The target was GemA, a protein from Alphaproteobacteria, and the sequence used here may represent a single domain of it. The site was a largely helical surface with adjoining loops, where methionine and aromatic side chains lay among many charged ones. The binder was a nanobody of 114 residues, numbered sequentially along its chain.

Target sequence: MTSRRMTLAKIHIAKKDLGLSDDDYRFTLETVTGTDSCGNMSDRQLTKVLDHFKEKGWTPKKRQTFKAKSIHADVRLIYALWWDLHASGKLDCTKDQRRTALTRFVKRMTGIDNPEWLEGKNAQDIIEACKAMKKRKEK

Starting nanobody: QVQLVESGGGLVQAGGSLRLSCAASGSVTSDDIMGWYRQAPGKQRELVAAIFPGGSTNYADSVKGRFTLSRDNAKNTVYLQMNSLKPEDTAVYYCNVYDNRDYWGQGTQVTVSS

Predicted complex (target, then binder):
Amino acid sequence: MTSRRMTLAKIHIAKKDLGLSDDDYRFTLETVTGTDSCGNMSDRQLTKVLDHFKEKGWTPKKRQTFKAKSIHADVRLIYALWWDLHASGKLDCTKDQRRTALTRFVKRMTGIDNPEWLEGKNAQDIIEACKAMKKRKEK
Amino acid sequence: QVQLVESGGGLVQAGGSLRLSCAASGSVTSDDIMGWYRQAPGKQRELVAAIFPGGSTNYADSVKGRFTLSRDNAKNTVYLQMNSLKPEDTAVYYCNVYDNRDYWGQGTQVTVSS
Repeated sequence: MTSRRMTLAKIHIAKKDLGLSDDDYRFTLETVTGTDSCGNMSDRQLTKVLDHFKEKGWTPKKRQTFKAKSIHADVRLIYALWWDLHASGKLDCTKDQRRTALTRFVKRMTGIDNPEWLEGKNAQDIIEACKAMKKRKEK
Repeated sequence: QVQLVESGGGLVQAGGSLRLSCAASGSVTSDDIMGWYRQAPGKQRELVAAIFPGGSTNYADSVKGRFTLSRDNAKNTVYLQMNSLKPEDTAVYYCNVYDNRDYWGQGTQVTVSS
């Protein structure tokens, strides 16, 4: 039972999770559906918006499947590796900048805007990169 | 230190091809991330393609199917084969090596005329 209200809530969550400004959000809606407001969209158009956000790396967290639970484990590992890299002096950032530094690194290396939405190949790529960074002895 | 020598840029007609090379010297290994980024005037530098430890490659959506990144580990060199070039591919292309520090090439201009 997919209600319009639940779909709208997911879209708003995706906007927040992807860090979209209001202008970028409206531009995205217009590009995908031809209108810049969800109030004017059919349920089919709303689904297209959600699919577009998933292509940008957004993963819904509402009902975990086997794949969704694995994604959260990979993301938690990435955060743990990143925090350990900072604690070990491997990152050129302050403690307060660690999250922003990870976001920039992930975006730069994979094109994905939010580290929490890494999955599959891209998550594994980041994990392997962090492991390689940890092994480096020379700075 | 890592030093990067880029080559292969230039002027080409739309629909044409170019092959960029980036030879890295110094303490570079297959554990380093290598890749290509590009910056057009007035735009931010953006990922074109990167190769990760273990050989996995990632591409910007705008170049998938047209560009191919490859790496010769024996020569510490990455190649970017650019096919079906479009005017919007016009930019300065920068080689990057990441080994906990960023090393950037000086950039090579790619200009695609219509």

All structures and outcomes below were computed, with designs compared by a prediction model's interface score and none confirmed by experiment.

In the starting complex, the nanobody's CDR1 lay against target Lys135 and Arg136, CDR2 against Met109, Lys121 and Asp125, and CDR3 reached from Arg108 to Met133 and Arg136. Each design was made from the best one so far, called the parent sequence.

The first design, N96Y/D99Y, changed CDR3, where Asn96 had only grazed target Arg108 and Asp99 had rested against target Arg136. It was superior by the score and became the parent sequence. Tyr96 packed against the target's Arg108 and Met109, while Tyr99 lay against Arg136 and bonded to it through the backbone. Aromatic rings suit the long side chains of arginine and methionine, which may explain the gain, although neither substitution was tested alone.

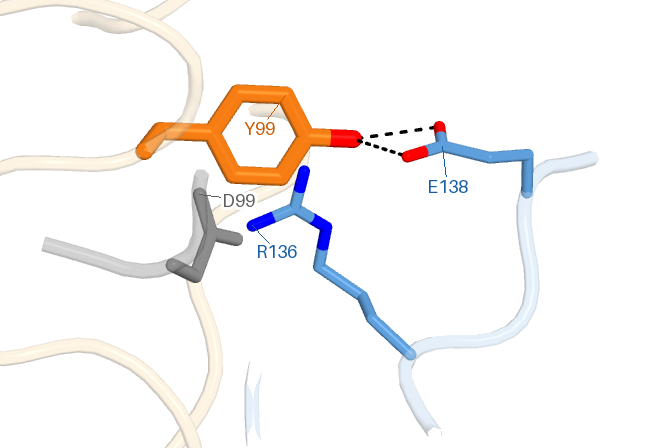
D99Y is shown with target Arg136 and Glu138, with the old side chain in gray, the new one in orange and the target's residues in blue. Throughout, dashed lines are the polar contacts of just the one model drawn; the discussion ignores those that don't recur across predictions.

I33G removed a CDR1 side chain that touched target Phe105, Met109 and Ala129. This design also proved superior and was carried forward. Gly33 made little contact itself, but binder Ala50 now reached target Met109. Removing bulk probably allowed the surrounding residues to settle more closely.

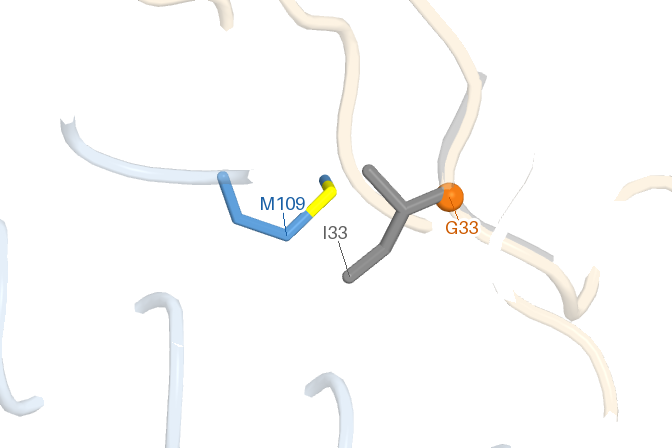
I33G is shown beside target Met109, with the old binder laid onto the new pose.

In CDR2, P53S replaced a proline that sat against target Ala129 and Ala132. The score was essentially unchanged, and the parent sequence stayed. Serine only brushed those alanines and Glu128, while binder Phe52 gained contact with Ala129. The proline ring thus appeared dispensable.

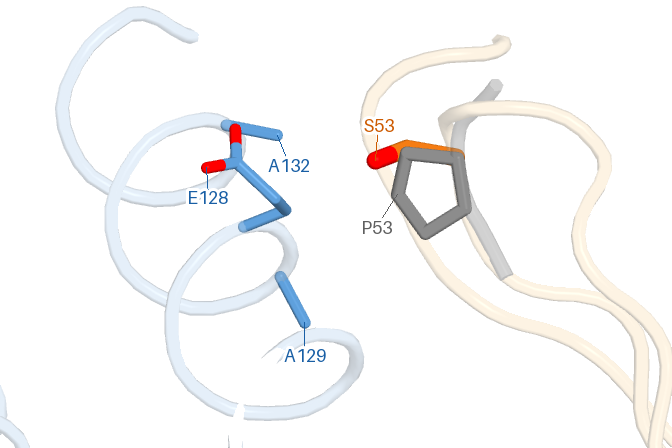
P53S is shown with target Glu128, Ala129 and Ala132.

F52Y/Y99N/D102S altered the binder's Phe52, which lay on target Met109 and Asp125, Tyr99, which met Arg136, and Asp102, which formed a salt bridge with Arg108. The result was markedly inferior. The model could not place this nanobody with confidence, so its contacts could not be read. Losing a ring and a charge at the two arginines was a plausible cause, but the added hydroxyl at position 52 could also have contributed.

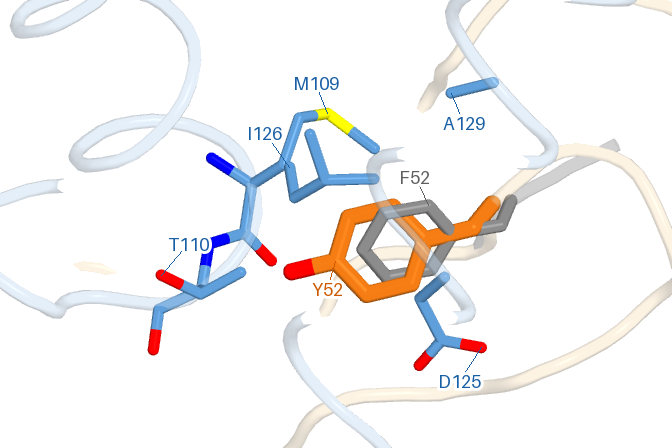
F52Y is shown on the earlier design's pose with target Met109, Thr110, Asp125, Ile126 and Ala129.

M34A/F52K/S56G changed Phe52 again, along with Met34, which scarcely reached target Met109, and Ser56, which hydrogen-bonded to target Lys121 and Asp125. By the score, it was inferior. Lys52 kept the packing contacts and added a salt bridge to Asp125, but Gly56 made no lasting contact and binder Thr57 lost its backbone bond to Lys121. The new charge pair may have been poor compensation for an aromatic ring and these hydrogen bonds.

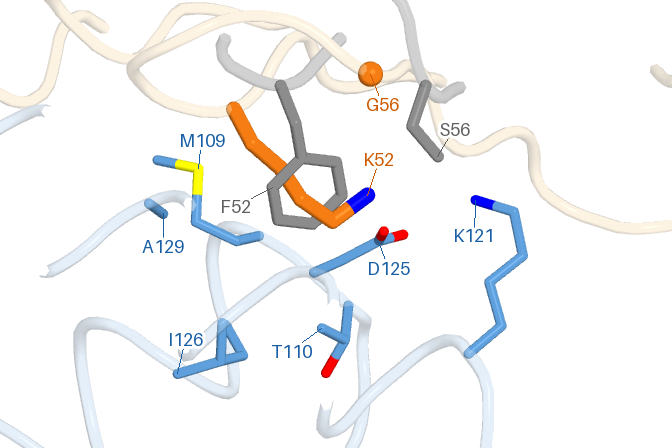
F52K and S56G are shown with target Met109, Thr110, Lys121, Asp125, Ile126 and Ala129.

D32S/G54S replaced Asp32, a salt-bridge partner of target Arg136, and Gly54, which had no consistent contact. The design was superior and became the parent sequence. Ser32 hydrogen-bonded to Arg136, and Ser54 lightly touched target Asp125. Binder Asp31 also gained packing and a backbone hydrogen bond with Arg136. One small polar residue beside one acid may have fitted this arginine better than two acids, though a contribution from Ser54 could not be excluded.

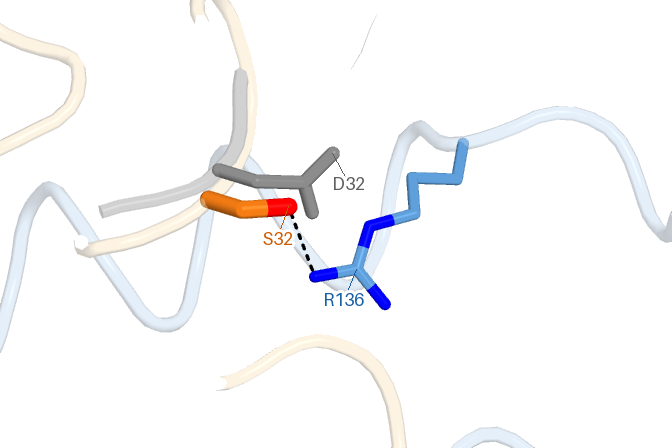
D32S is shown with target Arg136.

V28I/D31T changed Val28, which stood clear of the target, and Asp31, which touched target Ala132 and held Arg136 by packing, a backbone bond and a salt bridge. It scored level with the parent sequence and was not kept. Ile28 found no partner, Thr31 retained only packing against Arg136, and binder Tyr99 gained a hydrogen bond to target Glu138. The salt bridge was apparently not essential.

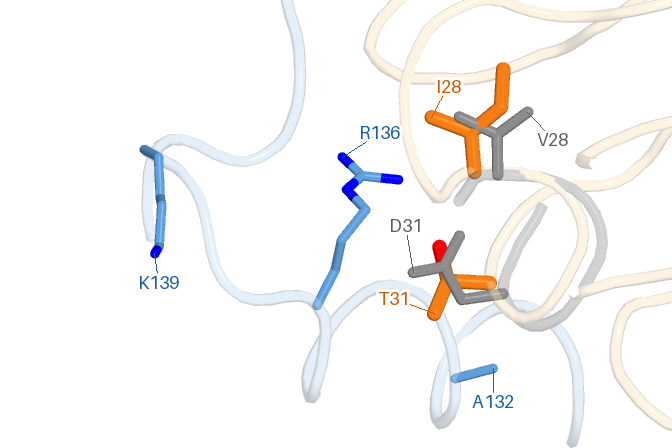
D31T and V28I are shown with target Ala132, Arg136 and Lys139.

D31G/S32E substituted both of these CDR1 partners of target Arg136. The score rated it inferior. Neither Gly31 nor Glu32 stayed in contact with the target, suggesting that an acid near the arginine was of little use without suitable length and direction.

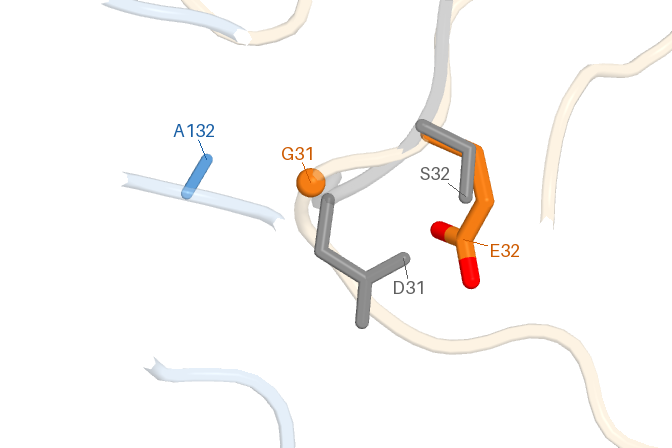
D31G and S32E are shown near target Ala132, with the old binder laid onto the new pose.

S32L/Y99W enlarged Ser32, the hydrogen-bond partner of target Arg136, and Tyr99, which lay against Arg136 and Lys139. This design was inferior to the parent sequence. Trp99 preserved the Arg136 contacts and touched target Glu138, whereas Leu32 disengaged and binder Asp31 lost its backbone bond. The contacts pointed more toward the leucine, which has no hydroxyl to offer, but did not clear the tryptophan.

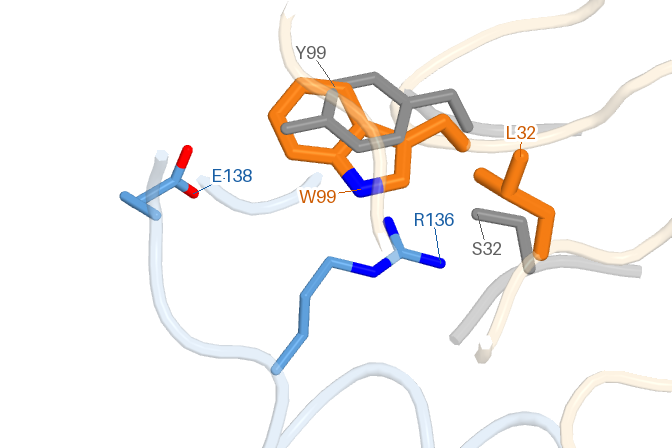
Y99W and S32L are shown with target Arg136 and Glu138, with the old binder laid onto the new pose.

Y99E/N100R put charges in place of Tyr99 and of Asn100, which touched target Leu91 and shared a backbone hydrogen bond with Asp92. It was inferior by a wide margin. Yet Glu99 formed a salt bridge with target Arg136, and Arg100 formed others with Asp92 and Glu138. Binder Arg101 lost its own bridge to Asp92, and Asp31 its backbone bond to Arg136. The contacts did not readily explain so large a decline, though exposed charge pairs often gain little over contact with water.

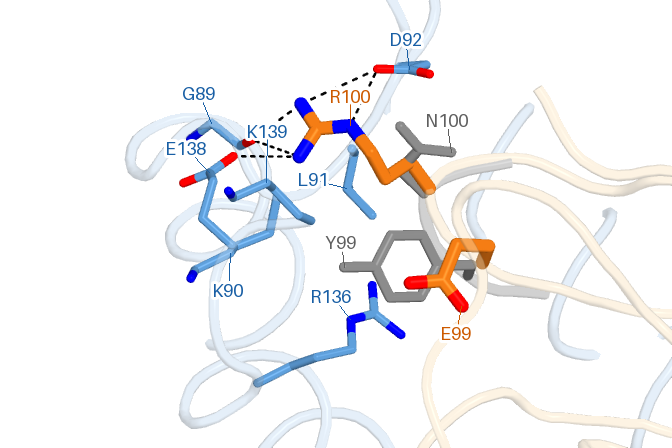
N100R and Y99E are shown with target Gly89, Lys90, Leu91, Asp92, Arg136, Glu138 and Lys139.

S27E/D31V/A50Y changed Ser27, which skimmed target Lys139, Asp31 at target Arg136, and Ala50, which rested on target Met109. The design was far inferior. Glu27 made no contact, Val31 touched only Ala132, and Tyr50 still met Met109, while binder Thr57 lost its bond to Lys121. Crowding by the tyrosine and withdrawal from Arg136 were both possible causes.

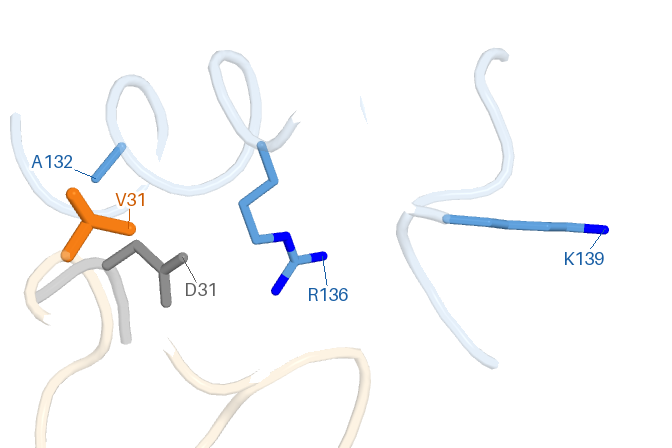
D31V is shown with target Ala132, Arg136 and Lys139.

D31E/M34A lengthened the acid facing target Arg136 and shortened Met34, at the edge of target Met109. An inferior score followed. Glu31 touched Arg136 without the salt bridge or backbone bond, and binder Arg101 lost its bridge to target Asp92. Since threonine had given up the same Arg136 bonds without penalty, the cost may have come partly from Ala34, at a position that normally supports the nanobody core.

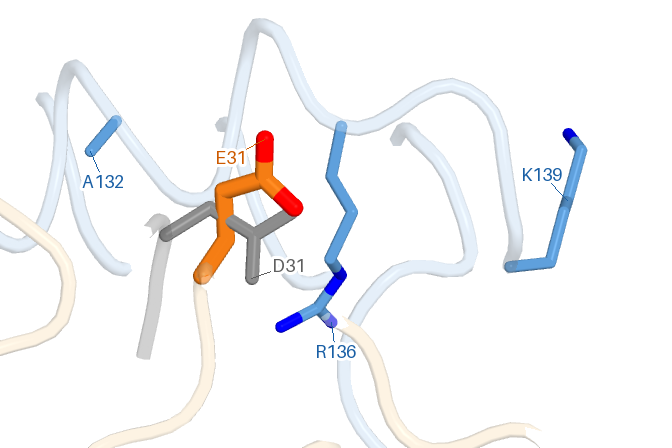
D31E is shown with target Ala132, Arg136 and Lys139.

G33R placed a long, charged side chain where glycine had hardly touched target Met109. It was strongly inferior by the score. Arg33 packed against the target's Met109 and Ala129, but the contact between binder Ala50 and Met109 disappeared. Isoleucine had likewise lacked that contact, so bulk here probably held the surfaces apart, with a charge on a nonpolar patch adding to the cost.

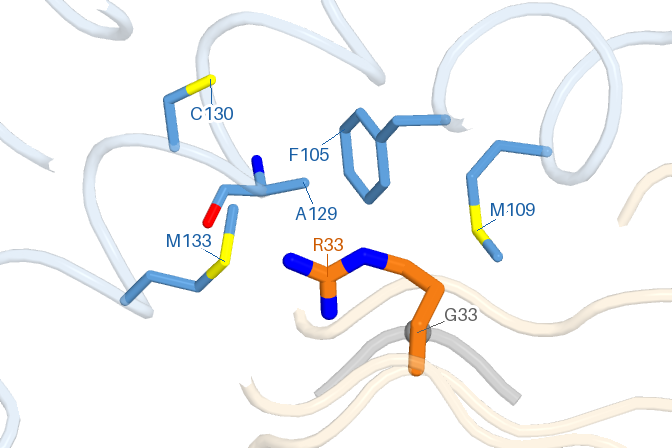
G33R is shown with target Phe105, Met109, Ala129, Cys130 and Met133, with the old binder laid onto the new pose.

S32F/S56A removed the hydroxyls with which Ser32 met target Arg136 and Ser56 met target Lys121 and Asp125. The score placed it below the parent sequence, as an inferior design. Phe32 found no stable contact and Ala56 merely grazed Asp125. Extra packing by binder Phe52 apparently did not make up for the lost hydrogen bonds.

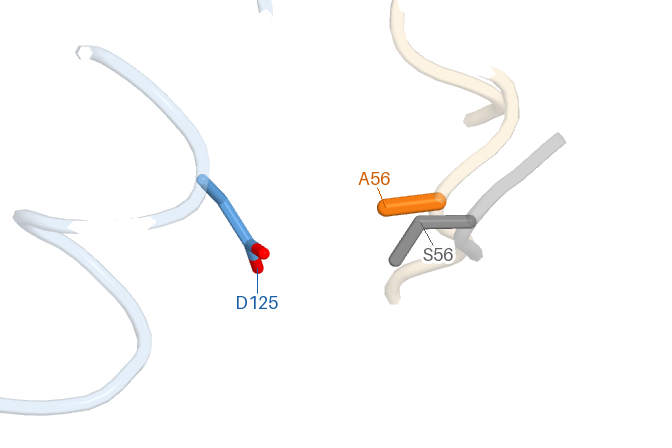
S56A is shown with target Asp125, with the old binder laid onto the new pose.

V28I/D31T/P53L revisited the noncontacting Val28 and the Arg136 partner Asp31, together with Pro53, which lay on target Ala129 and Ala132. This combination was superior and became the parent sequence. Thr31 left the interface, but Ile28 made a backbone bond to target Lys139, binder Thr29 bonded to the backbone of target Lys137, and Ser32 packed against target Met133. Because V28I/D31T alone had been neutral, Leu53 made the difference in this background. It only brushed Ala132, so it probably acted indirectly, by letting the loops shift.

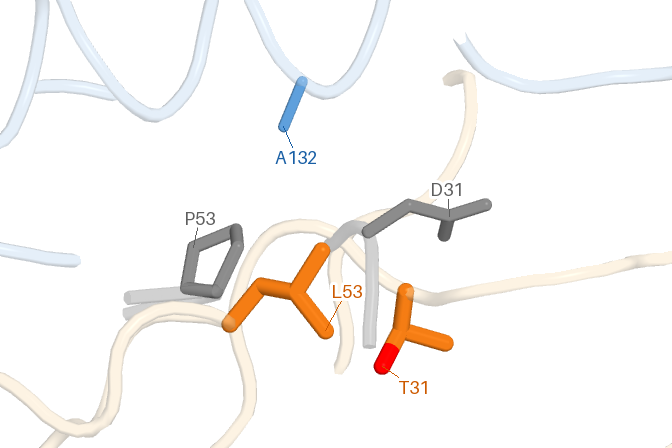
D31T and P53L are shown near target Ala132, with the old binder laid onto the new pose.

T57I/Y96N replaced Thr57, whose backbone bonded to target Lys121, and Tyr96, which covered target Arg108 and Met109. It was greatly inferior. Ile57 lost contact, binder Asn58 lost its bond to Lys121, and Asn96 barely reached Arg108. The result agreed with a useful role for Tyr96, although disruption around Lys121 could also account for it.

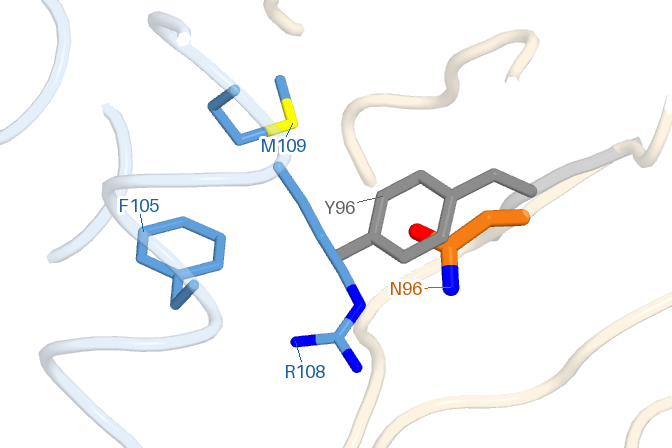
Y96N is shown with target Phe105, Arg108 and Met109.

The best design overall therefore carried V28I/D31T/D32S/I33G/P53L/G54S/N96Y/D99Y. It was far superior to the starting nanobody by the score, and its interface was predicted with confidence.

Final nanobody: QVQLVESGGGLVQAGGSLRLSCAASGSITSTSGMGWYRQAPGKQRELVAAIFLSGSTNYADSVKGRFTLSRDNAKNTVYLQMNSLKPEDTAVYYCYVYYNRDYWGQGTQVTVSS

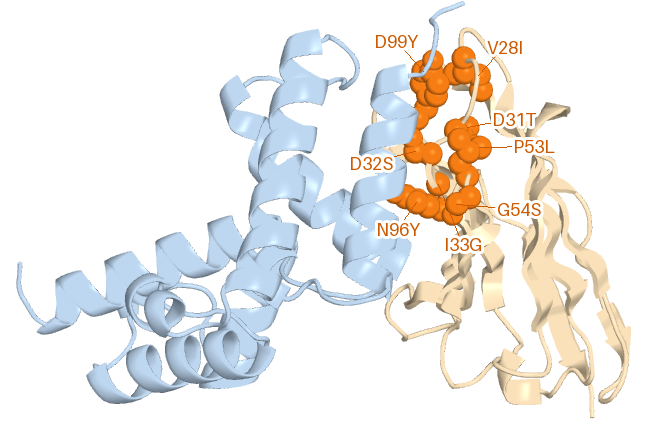
The final complex is shown with the target in pale blue, the binder in pale orange and the side chains that differ from the start as orange spheres.

The predictions favored aromatic binder residues across the target's methionines and arginines: Phe52 on Met109, Ile126 and Ala129, Tyr96 on Arg108 and Met109, Tyr98 on Trp82, Phe105 and Met133, and Tyr99 on Arg136. Close to target Met109, they favored room, with glycine at binder position 33 and alanine retained at 50. Leucine at 53 helped in combination with Ile28 and Thr31.

Around this center, the favored designs kept short polar side chains. Binder Ser56, Asn58 and the Thr57 backbone held target Lys121, with Ser56 also bonding to Asp125. Asp102 paired with target Arg108, Asn100 met Asp92, and serine suited position 32. The predictions argued most directly against bulk at position 33. Designs with larger residues at 32, no hydroxyl at 56, or new salt bridges in place of the rings at 52 or 99 also fared poorly, although each carried other substitutions.